A minibinder for the Theileria coenzyme Q-binding protein COQ10 START domain-containing protein

The target is the coenzyme Q-binding protein COQ10 START domain-containing protein from Theileria.

Target sequence: MYKGYNILKNIKLNTNILIYKKTKLVDLPIKIIYDTIIDIPNYHKFVPWCKESNWIDELNDDIKNYRKALLTINFLLLKESYISKVSFEPYNYIKAIAYDSKIFEKLDTNWNLKKTENGTIIDFSISYQFRNPFYQHLSNTFNNSITKTMLSQFIKECYQRYNSTLIS

Starting minibinder sequence: NDDDLSDEEKDREVSEFQKMENSLTKHMAEFVEKGELELAYDLIGIPEEDQTEDEKKMFQDFAQMLKENLPPEAFQKFLAFVKEMRAQ

The predicted pose of the binder on its target:
Amino acid sequence: MYKGYNILKNIKLNTNILIYKKTKLVDLPIKIIYDTIIDIPNYHKFVPWCKESNWIDELNDDIKNYRKALLTINFLLLKESYISKVSFEPYNYIKAIAYDSKIFEKLDTNWNLKKTENGTIIDFSISYQFRNPFYQHLSNTFNNSITKTMLSQFIKECYQRYNSTLIS
Amino acid sequence: NDDDLSDEEKDREVSEFQKMENSLTKHMAEFVEKGELELAYDLIGIPEEDQTEDEKKMFQDFAQMLKENLPPEAFQKFLAFVKEMRAQ
Repeated sequence: MYKGYNILKNIKLNTNILIYKKTKLVDLPIKIIYDTIIDIPNYHKFVPWCKESNWIDELNDDIKNYRKALLTINFLLLKESYISKVSFEPYNYIKAIAYDSKIFEKLDTNWNLKKTENGTIIDFSISYQFRNPFYQHLSNTFNNSITKTMLSQFIKECYQRYNSTLIS
Repeated sequence: NDDDLSDEEKDREVSEFQKMENSLTKHMAEFVEKGELELAYDLIGIPEEDQTEDEKKMFQDFAQMLKENLPPEAFQKFLAFVKEMRAQ
């Protein structure tokens, strides 16, 4: 029996959901940005702490622009494969909600994209709550560095992909 | 365009976090190899007077590892967290 988990679970903590939001203008075409974010099978190559990533399709005739992915993460030795429920509209938004995660009580990401004359506006938000109070507390003390790192790696990948389209 | 930090400063901040996270992960893995990480989590909520001498030493080693790998402010918040957990 994992006694540390039982002790921490029994303690009534006021651990709020952690929320990070950022609006950023990126001088890249919206197609490059959207195609990078929806490219879940390649997340393991550039998304922080993601070790495996794949679409897992379930046929559902009543739902469109919706897929499920299986993601495997390792963050500070928390390892888990969990289902991400992904809804999207091309060149508009991508939304991902973690389902039945042993690590997270909540992990929601939202990307909203808008094409402008000067590039693409990205409205990024992430809301998360670890089930383990130690990790929730530790994450809070990092002053959003976790989510800043995630956003930074996505944007870096967008630029790398754009640069690849310029080289023949 | 109205960011408080330059692109170079943002890149450095991310790189320093990743280095800290990698170091912390490496040292936490040493506790896993000894079968001690779960015990360290358990001991967060257990007052020192209820710990064995071996448990006290292990938790001191764990706390020292956090001190060496976390920013000072984050480590102080960890100590306050332990105090709060043990007061319940």

All structures and binding effects described here come from computation, not measurement.

The L24I mutant is set against the starting design, and its predicted binding is far inferior. Leu24, in the binder's first helix, rests against target Leu76. With isoleucine there, the binder cannot be placed reliably on the target. The two side chains match in size and hydrophobicity, so the likely difficulty is shape: isoleucine branches next to the backbone.

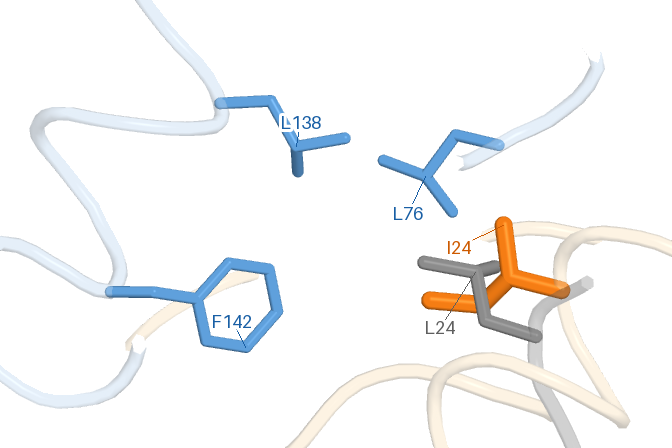
The L24I site, with the old side chain in gray, the new one in orange, and target Leu76, Leu138 and Phe142 in blue. Throughout, dashed lines are the polar contacts of just the one model drawn; the text counts only contacts that most of the models share.

A74Q is a large regression in modelled binding. Ala74, in the binder's fourth helix, only grazes target Thr141, yet the mutant has no dependable bound arrangement. A small residue may be what lets this helix approach the target, with little room for a longer, polar glutamine.

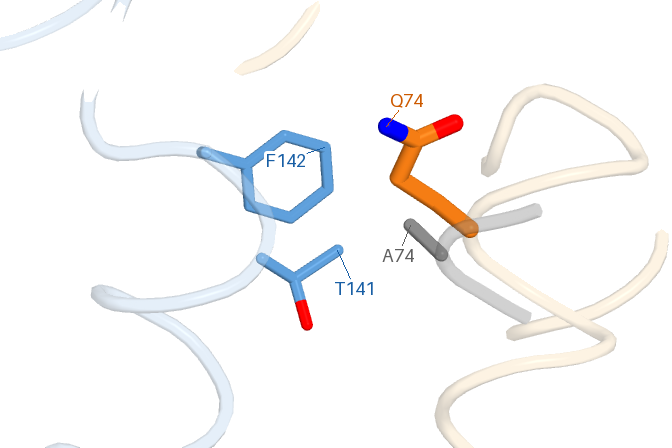
A74Q beside target Thr141 and Phe142.

When binding is computed for V14Y, M28I, L37W and Q88G together, the result is a heavy loss relative to the running best, still the starting design. There, binder Val14 contacts target Thr149 and binder Gln88 contacts target Ile11, while target Leu77 is met by binder Met28 and, faintly, Leu37. The mutant yields no trustworthy complex, and the loss cannot be assigned to any one mutation.

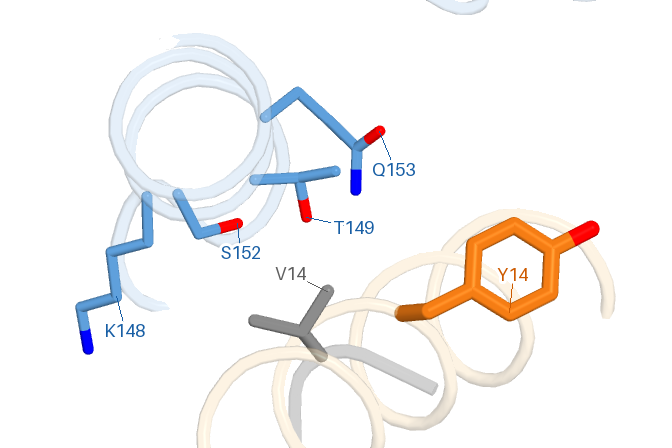
V14Y with target Lys148, Thr149, Ser152 and Gln153.

For the F81Y mutant, we would expect binding to be much weaker than the running best's. Phe81, in the binder's fourth helix, lies against target His137. Tyrosine adds only a hydroxyl, but the binder's position becomes uncertain. One reading is that a polar group at the ring's tip is poorly accommodated, since burying it without a hydrogen-bond partner is costly.

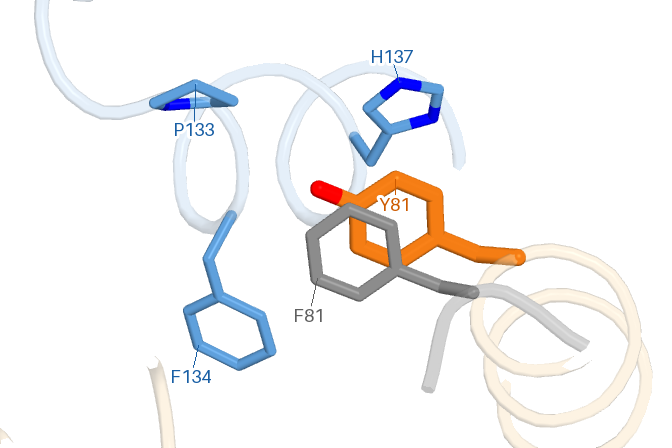
F81Y with target Pro133, Phe134 and His137.

The predicted change in binding for Y41F is an increase, and this mutant becomes the running best. Tyr41, in the binder's second helix, sits against target Phe134 and Tyr135 and forms a hydrogen bond with the latter. Phenylalanine keeps both aromatic neighbours and gives up the bond, while binder Asp42 loses its contact with target Gly4. The ring appears to be what matters, and the hydrogen bond may not repay the cost of taking the hydroxyl out of water.

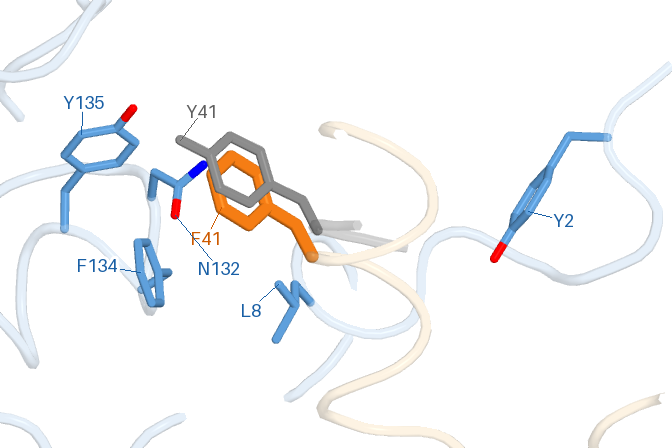
Y41F with target Asn132, Phe134 and Tyr135.

F81W, when placed in the running best, shifts modelled binding favorably and is carried forward with Y41F. In the Y41F design, binder Phe81 contacts target Pro133, Phe134 and His137, and tryptophan retains the same partners. Its broader, largely nonpolar ring system probably covers that patch more fully, without the projecting hydroxyl of tyrosine.

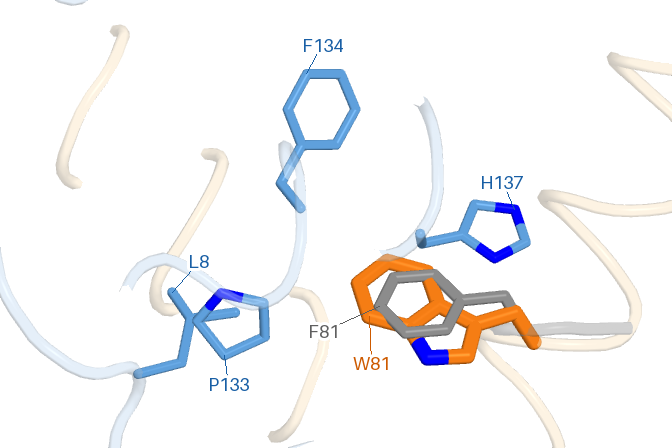
F81W with target Leu8, Pro133, Phe134 and His137.

Set against the running best, the D42K mutant is about equal in predicted binding and is not adopted. Asp42, in the binder's second helix, brushes target Leu8, whereas lysine lies against target Ile7. Reversing the charge and making this contact have little net effect, which suggests a tolerant position at the edge of the interface.

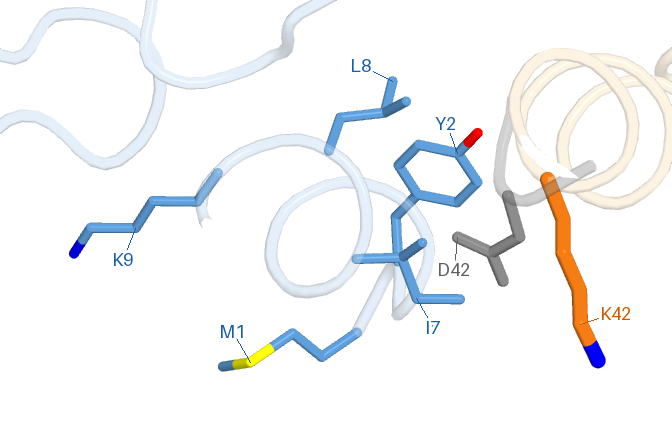
D42K with target Tyr2, Ile7, Leu8 and Lys9.

W81H marks a steep regression from the running best in computed binding. Binder Trp81 spans target Pro133, Phe134 and His137, but with histidine no convincing complex emerges. Histidine is smaller and more polar than either tryptophan or phenylalanine. Taken with the tyrosine result, this implies that aromatic character alone is insufficient and that the site prefers a substantial hydrophobic face.

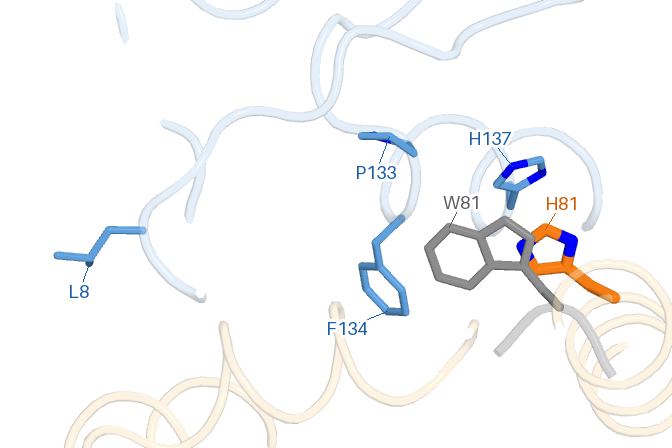
W81H with target Pro133, Phe134 and His137.

Binding is next modelled for F62I, and the result is a large loss. Phe62, in the binder's third helix, presses against target Phe134. Isoleucine keeps no consistent contact with the target, and a salt bridge between binder Asp2 and target Lys148 also disappears. The shorter, branched side chain presumably cannot reach the target's ring, however hydrophobic it is.

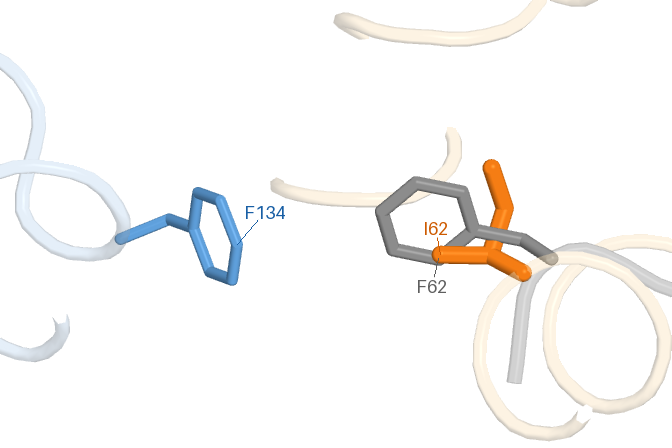
F62I beside target Phe134.

For E38I, binding is expected to be on par with that of the running best, which stays as it is. Glu38, in the binder's second helix, leans on target Tyr2, and isoleucine does the same. The contact seems to ask only for some side-chain carbon, which either residue supplies.

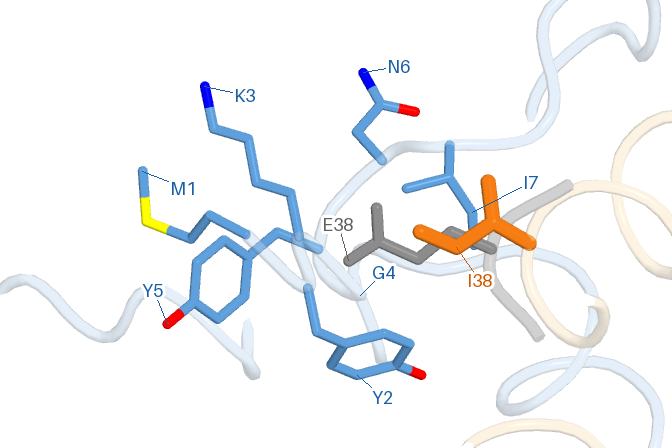
E38I beside the target's N-terminal residues, including Tyr2 and Tyr5.

The computed change in binding for M85G is a decrease. Met85, in the binder's fourth helix, fits against target Ile11, whereas glycine only skims target Ile11 and Leu13. The salt bridge from binder Asp2 to target Lys148 is lost here too. Removing a hydrophobic contact is a plausible cause, and glycine's flexibility may also loosen the helix.

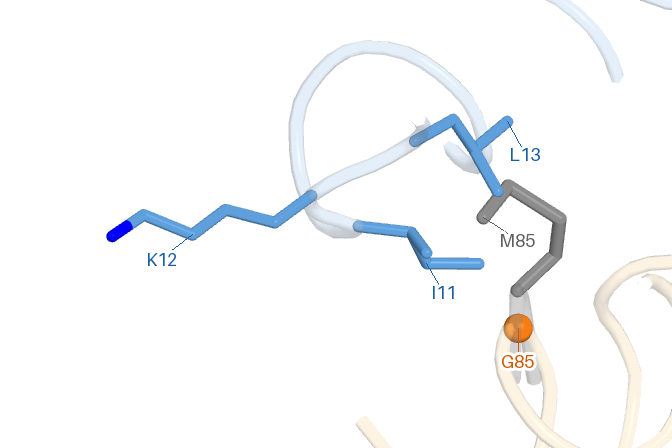
M85G with target Ile11, Lys12 and Leu13.

G45Q, introduced into the running best, leaves predicted binding about where it was and is not kept. Gly45, in the binder's second helix, has no persistent target partner, and glutamine reaches target Tyr5 only lightly. The binder shifts on the target, bringing its Met28 against target Phe134, but the rearrangement yields no evident advantage.

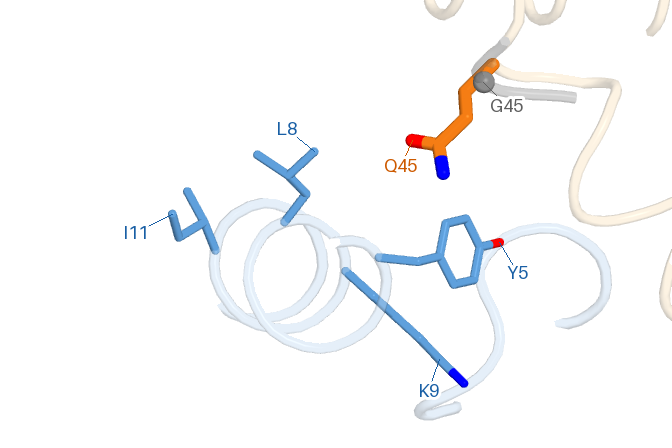
G45Q with target Tyr5, Leu8, Lys9 and Ile11.

The G35L mutant is compared with the running best, and its modelled binding is inferior. Gly35, in the loop between the binder's first and second helices, makes glancing contact with target Tyr2, and leucine finds no lasting partner on the target. So small a change in contacts does not explain the loss.

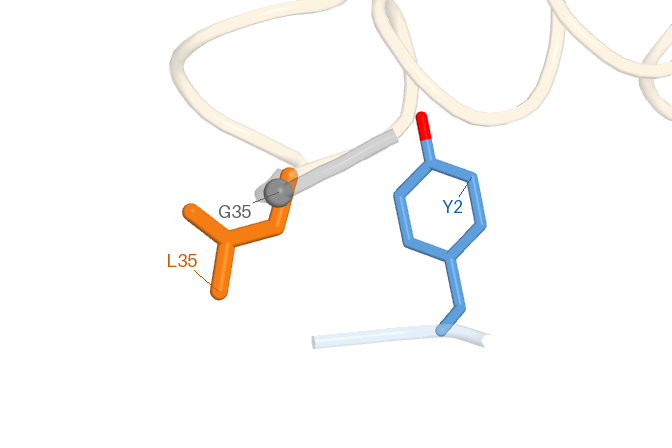
G35L beside target Tyr2.

The combination of G35Y, D42K, I46T and M58V is an improvement in predicted binding and becomes the running best. None of the new side chains holds a steady contact with the target. Before mutation, binder Gly35 and Asp42 just reach target Tyr2 and Leu8, respectively, while binder Ile46, in a loop, and Met58, in the third helix, have no regular target partner.

The contacts change instead along the binder's first helix, where Gln18 now meets target Thr149, and Met28 gains a contact with target Leu77 that binder Thr25 gives up. This points to an indirect effect on how the binder folds or sits. No single mutation can be credited, although D42K alone makes little difference, and glycine is evidently not indispensable at position 35 in this combination.

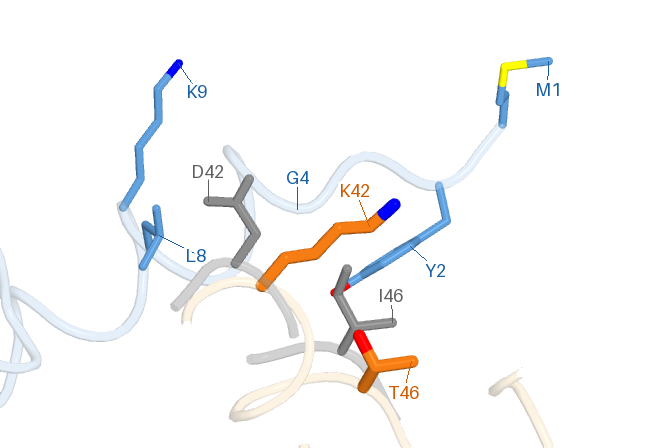
D42K and I46T with target Tyr2, Gly4, Leu8 and Lys9.

Computing binding for L66T gives a large loss relative to the new running best. Leu66, in the binder's third helix, is among the side chains surrounding target Phe134, and with threonine the binder has no well-defined placement. A shorter, polar residue probably leaves a gap in that hydrophobic enclosure, and its branching next to the backbone is also less suited to a helix.

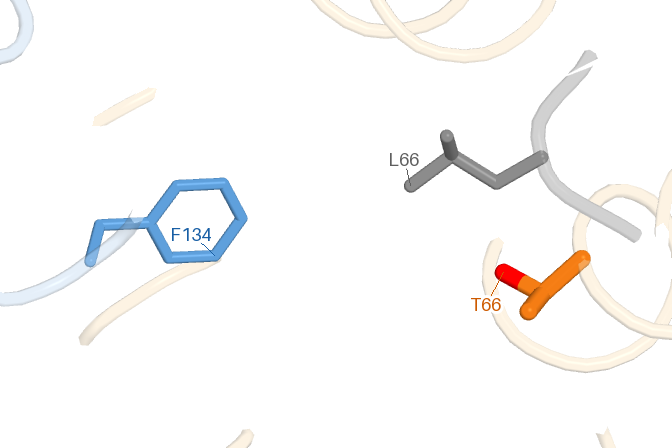
L66T beside target Phe134.

For the mutant carrying M28I, G45I, K77T and Q88L, we would expect far weaker binding than the running best's. Beforehand, binder Met28 lies across target Leu76 and Leu77, and binder Lys77 rests on target Thr141. Binder Gly45 and Gln88 lightly touch target Ile7 and Asn10, respectively. The mutant's complex is too uncertain to show new contacts. M28I is shared with the earlier unfavorable combination, which makes it a suspect, but it has not been tested alone.

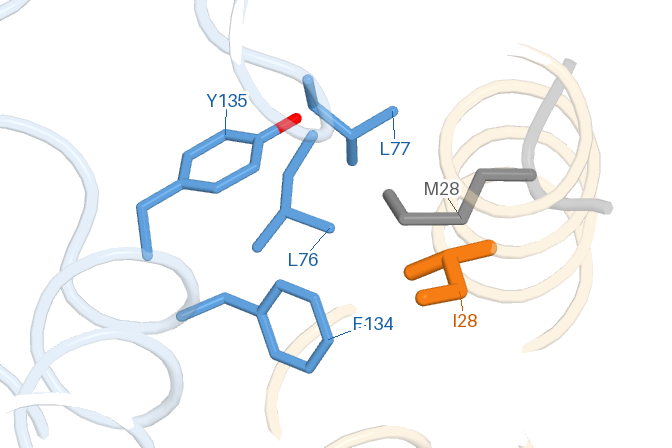
M28I with target Leu76, Leu77, Phe134 and Tyr135.

The predicted change in binding for E13D, I44F, G45L and A74Q together is a sharp decrease. In the running best, binder Ile44 sits against target Phe134. The other contacts are marginal: binder Glu13 with target Ser145 and Lys148, binder Gly45 with target Ile7, and binder Ala74 with target Thr141. The mutant has no reliable bound model. A74Q is very damaging by itself in the starting design and may suffice here, though crowding from the larger binder Phe44 cannot be excluded.

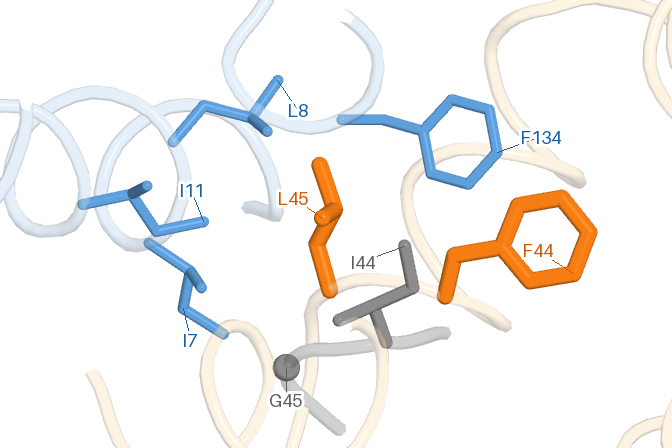
G45L and I44F, with the mutant laid onto the earlier design's pose, beside target Ile7, Leu8, Ile11 and Phe134.

The best design overall carries G35Y, Y41F, D42K, I46T, M58V and F81W. Its predicted binding is far better than that of the starting design, and its interface is modelled with confidence.

Final minibinder sequence: NDDDLSDEEKDREVSEFQKMENSLTKHMAEFVEKYELELAFKLIGTPEEDQTEDEKKVFQDFAQMLKENLPPEAFQKFLAWVKEMRAQ

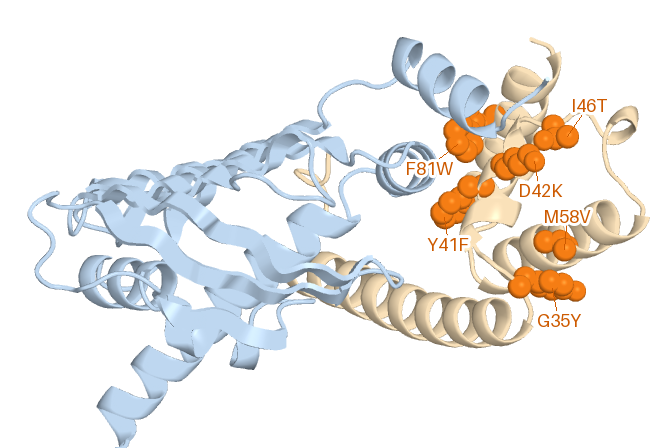
The whole final complex, with the target in pale blue, the binder in pale orange, and the side chains that differ from the start as orange spheres.

The predictions favor a binder that surrounds target Phe134 with well-fitted hydrophobic side chains, here Phe41, Ile44, Phe62, Leu66, Phe78 and Trp81. At binder position 41, phenylalanine is preferred to tyrosine, even at the price of a hydrogen bond. At position 81, a broad nonpolar ring suits target Pro133, Phe134 and His137, with tryptophan ahead of phenylalanine and both well ahead of tyrosine and histidine. Binder position 62 favors the reach of phenylalanine over isoleucine, 66 favors leucine over threonine, and 85 favors methionine over glycine.

The binder's first helix carries much of the remaining modelled interface. Its Phe17 lies among target Trp49, Phe142, Ser145 and Ile146, its Glu21 forms a hydrogen bond with target Trp49, and its Leu24 and Met28 cover the target loop bearing Leu76 and Leu77. Binder Met20 and the loop residue Leu70 also meet target Phe142, while binder Asp2 and Asp3 form salt bridges with target Lys22. Of these binder positions, only 24 is tested alone, and it strongly prefers leucine to isoleucine.

The predictions argue against shortening the side chains around target Phe134 or giving them polar tips, and against replacing the binder's small Ala74 with glutamine. They leave more freedom at binder positions 38, 42 and 45, where the single mutations tried change little.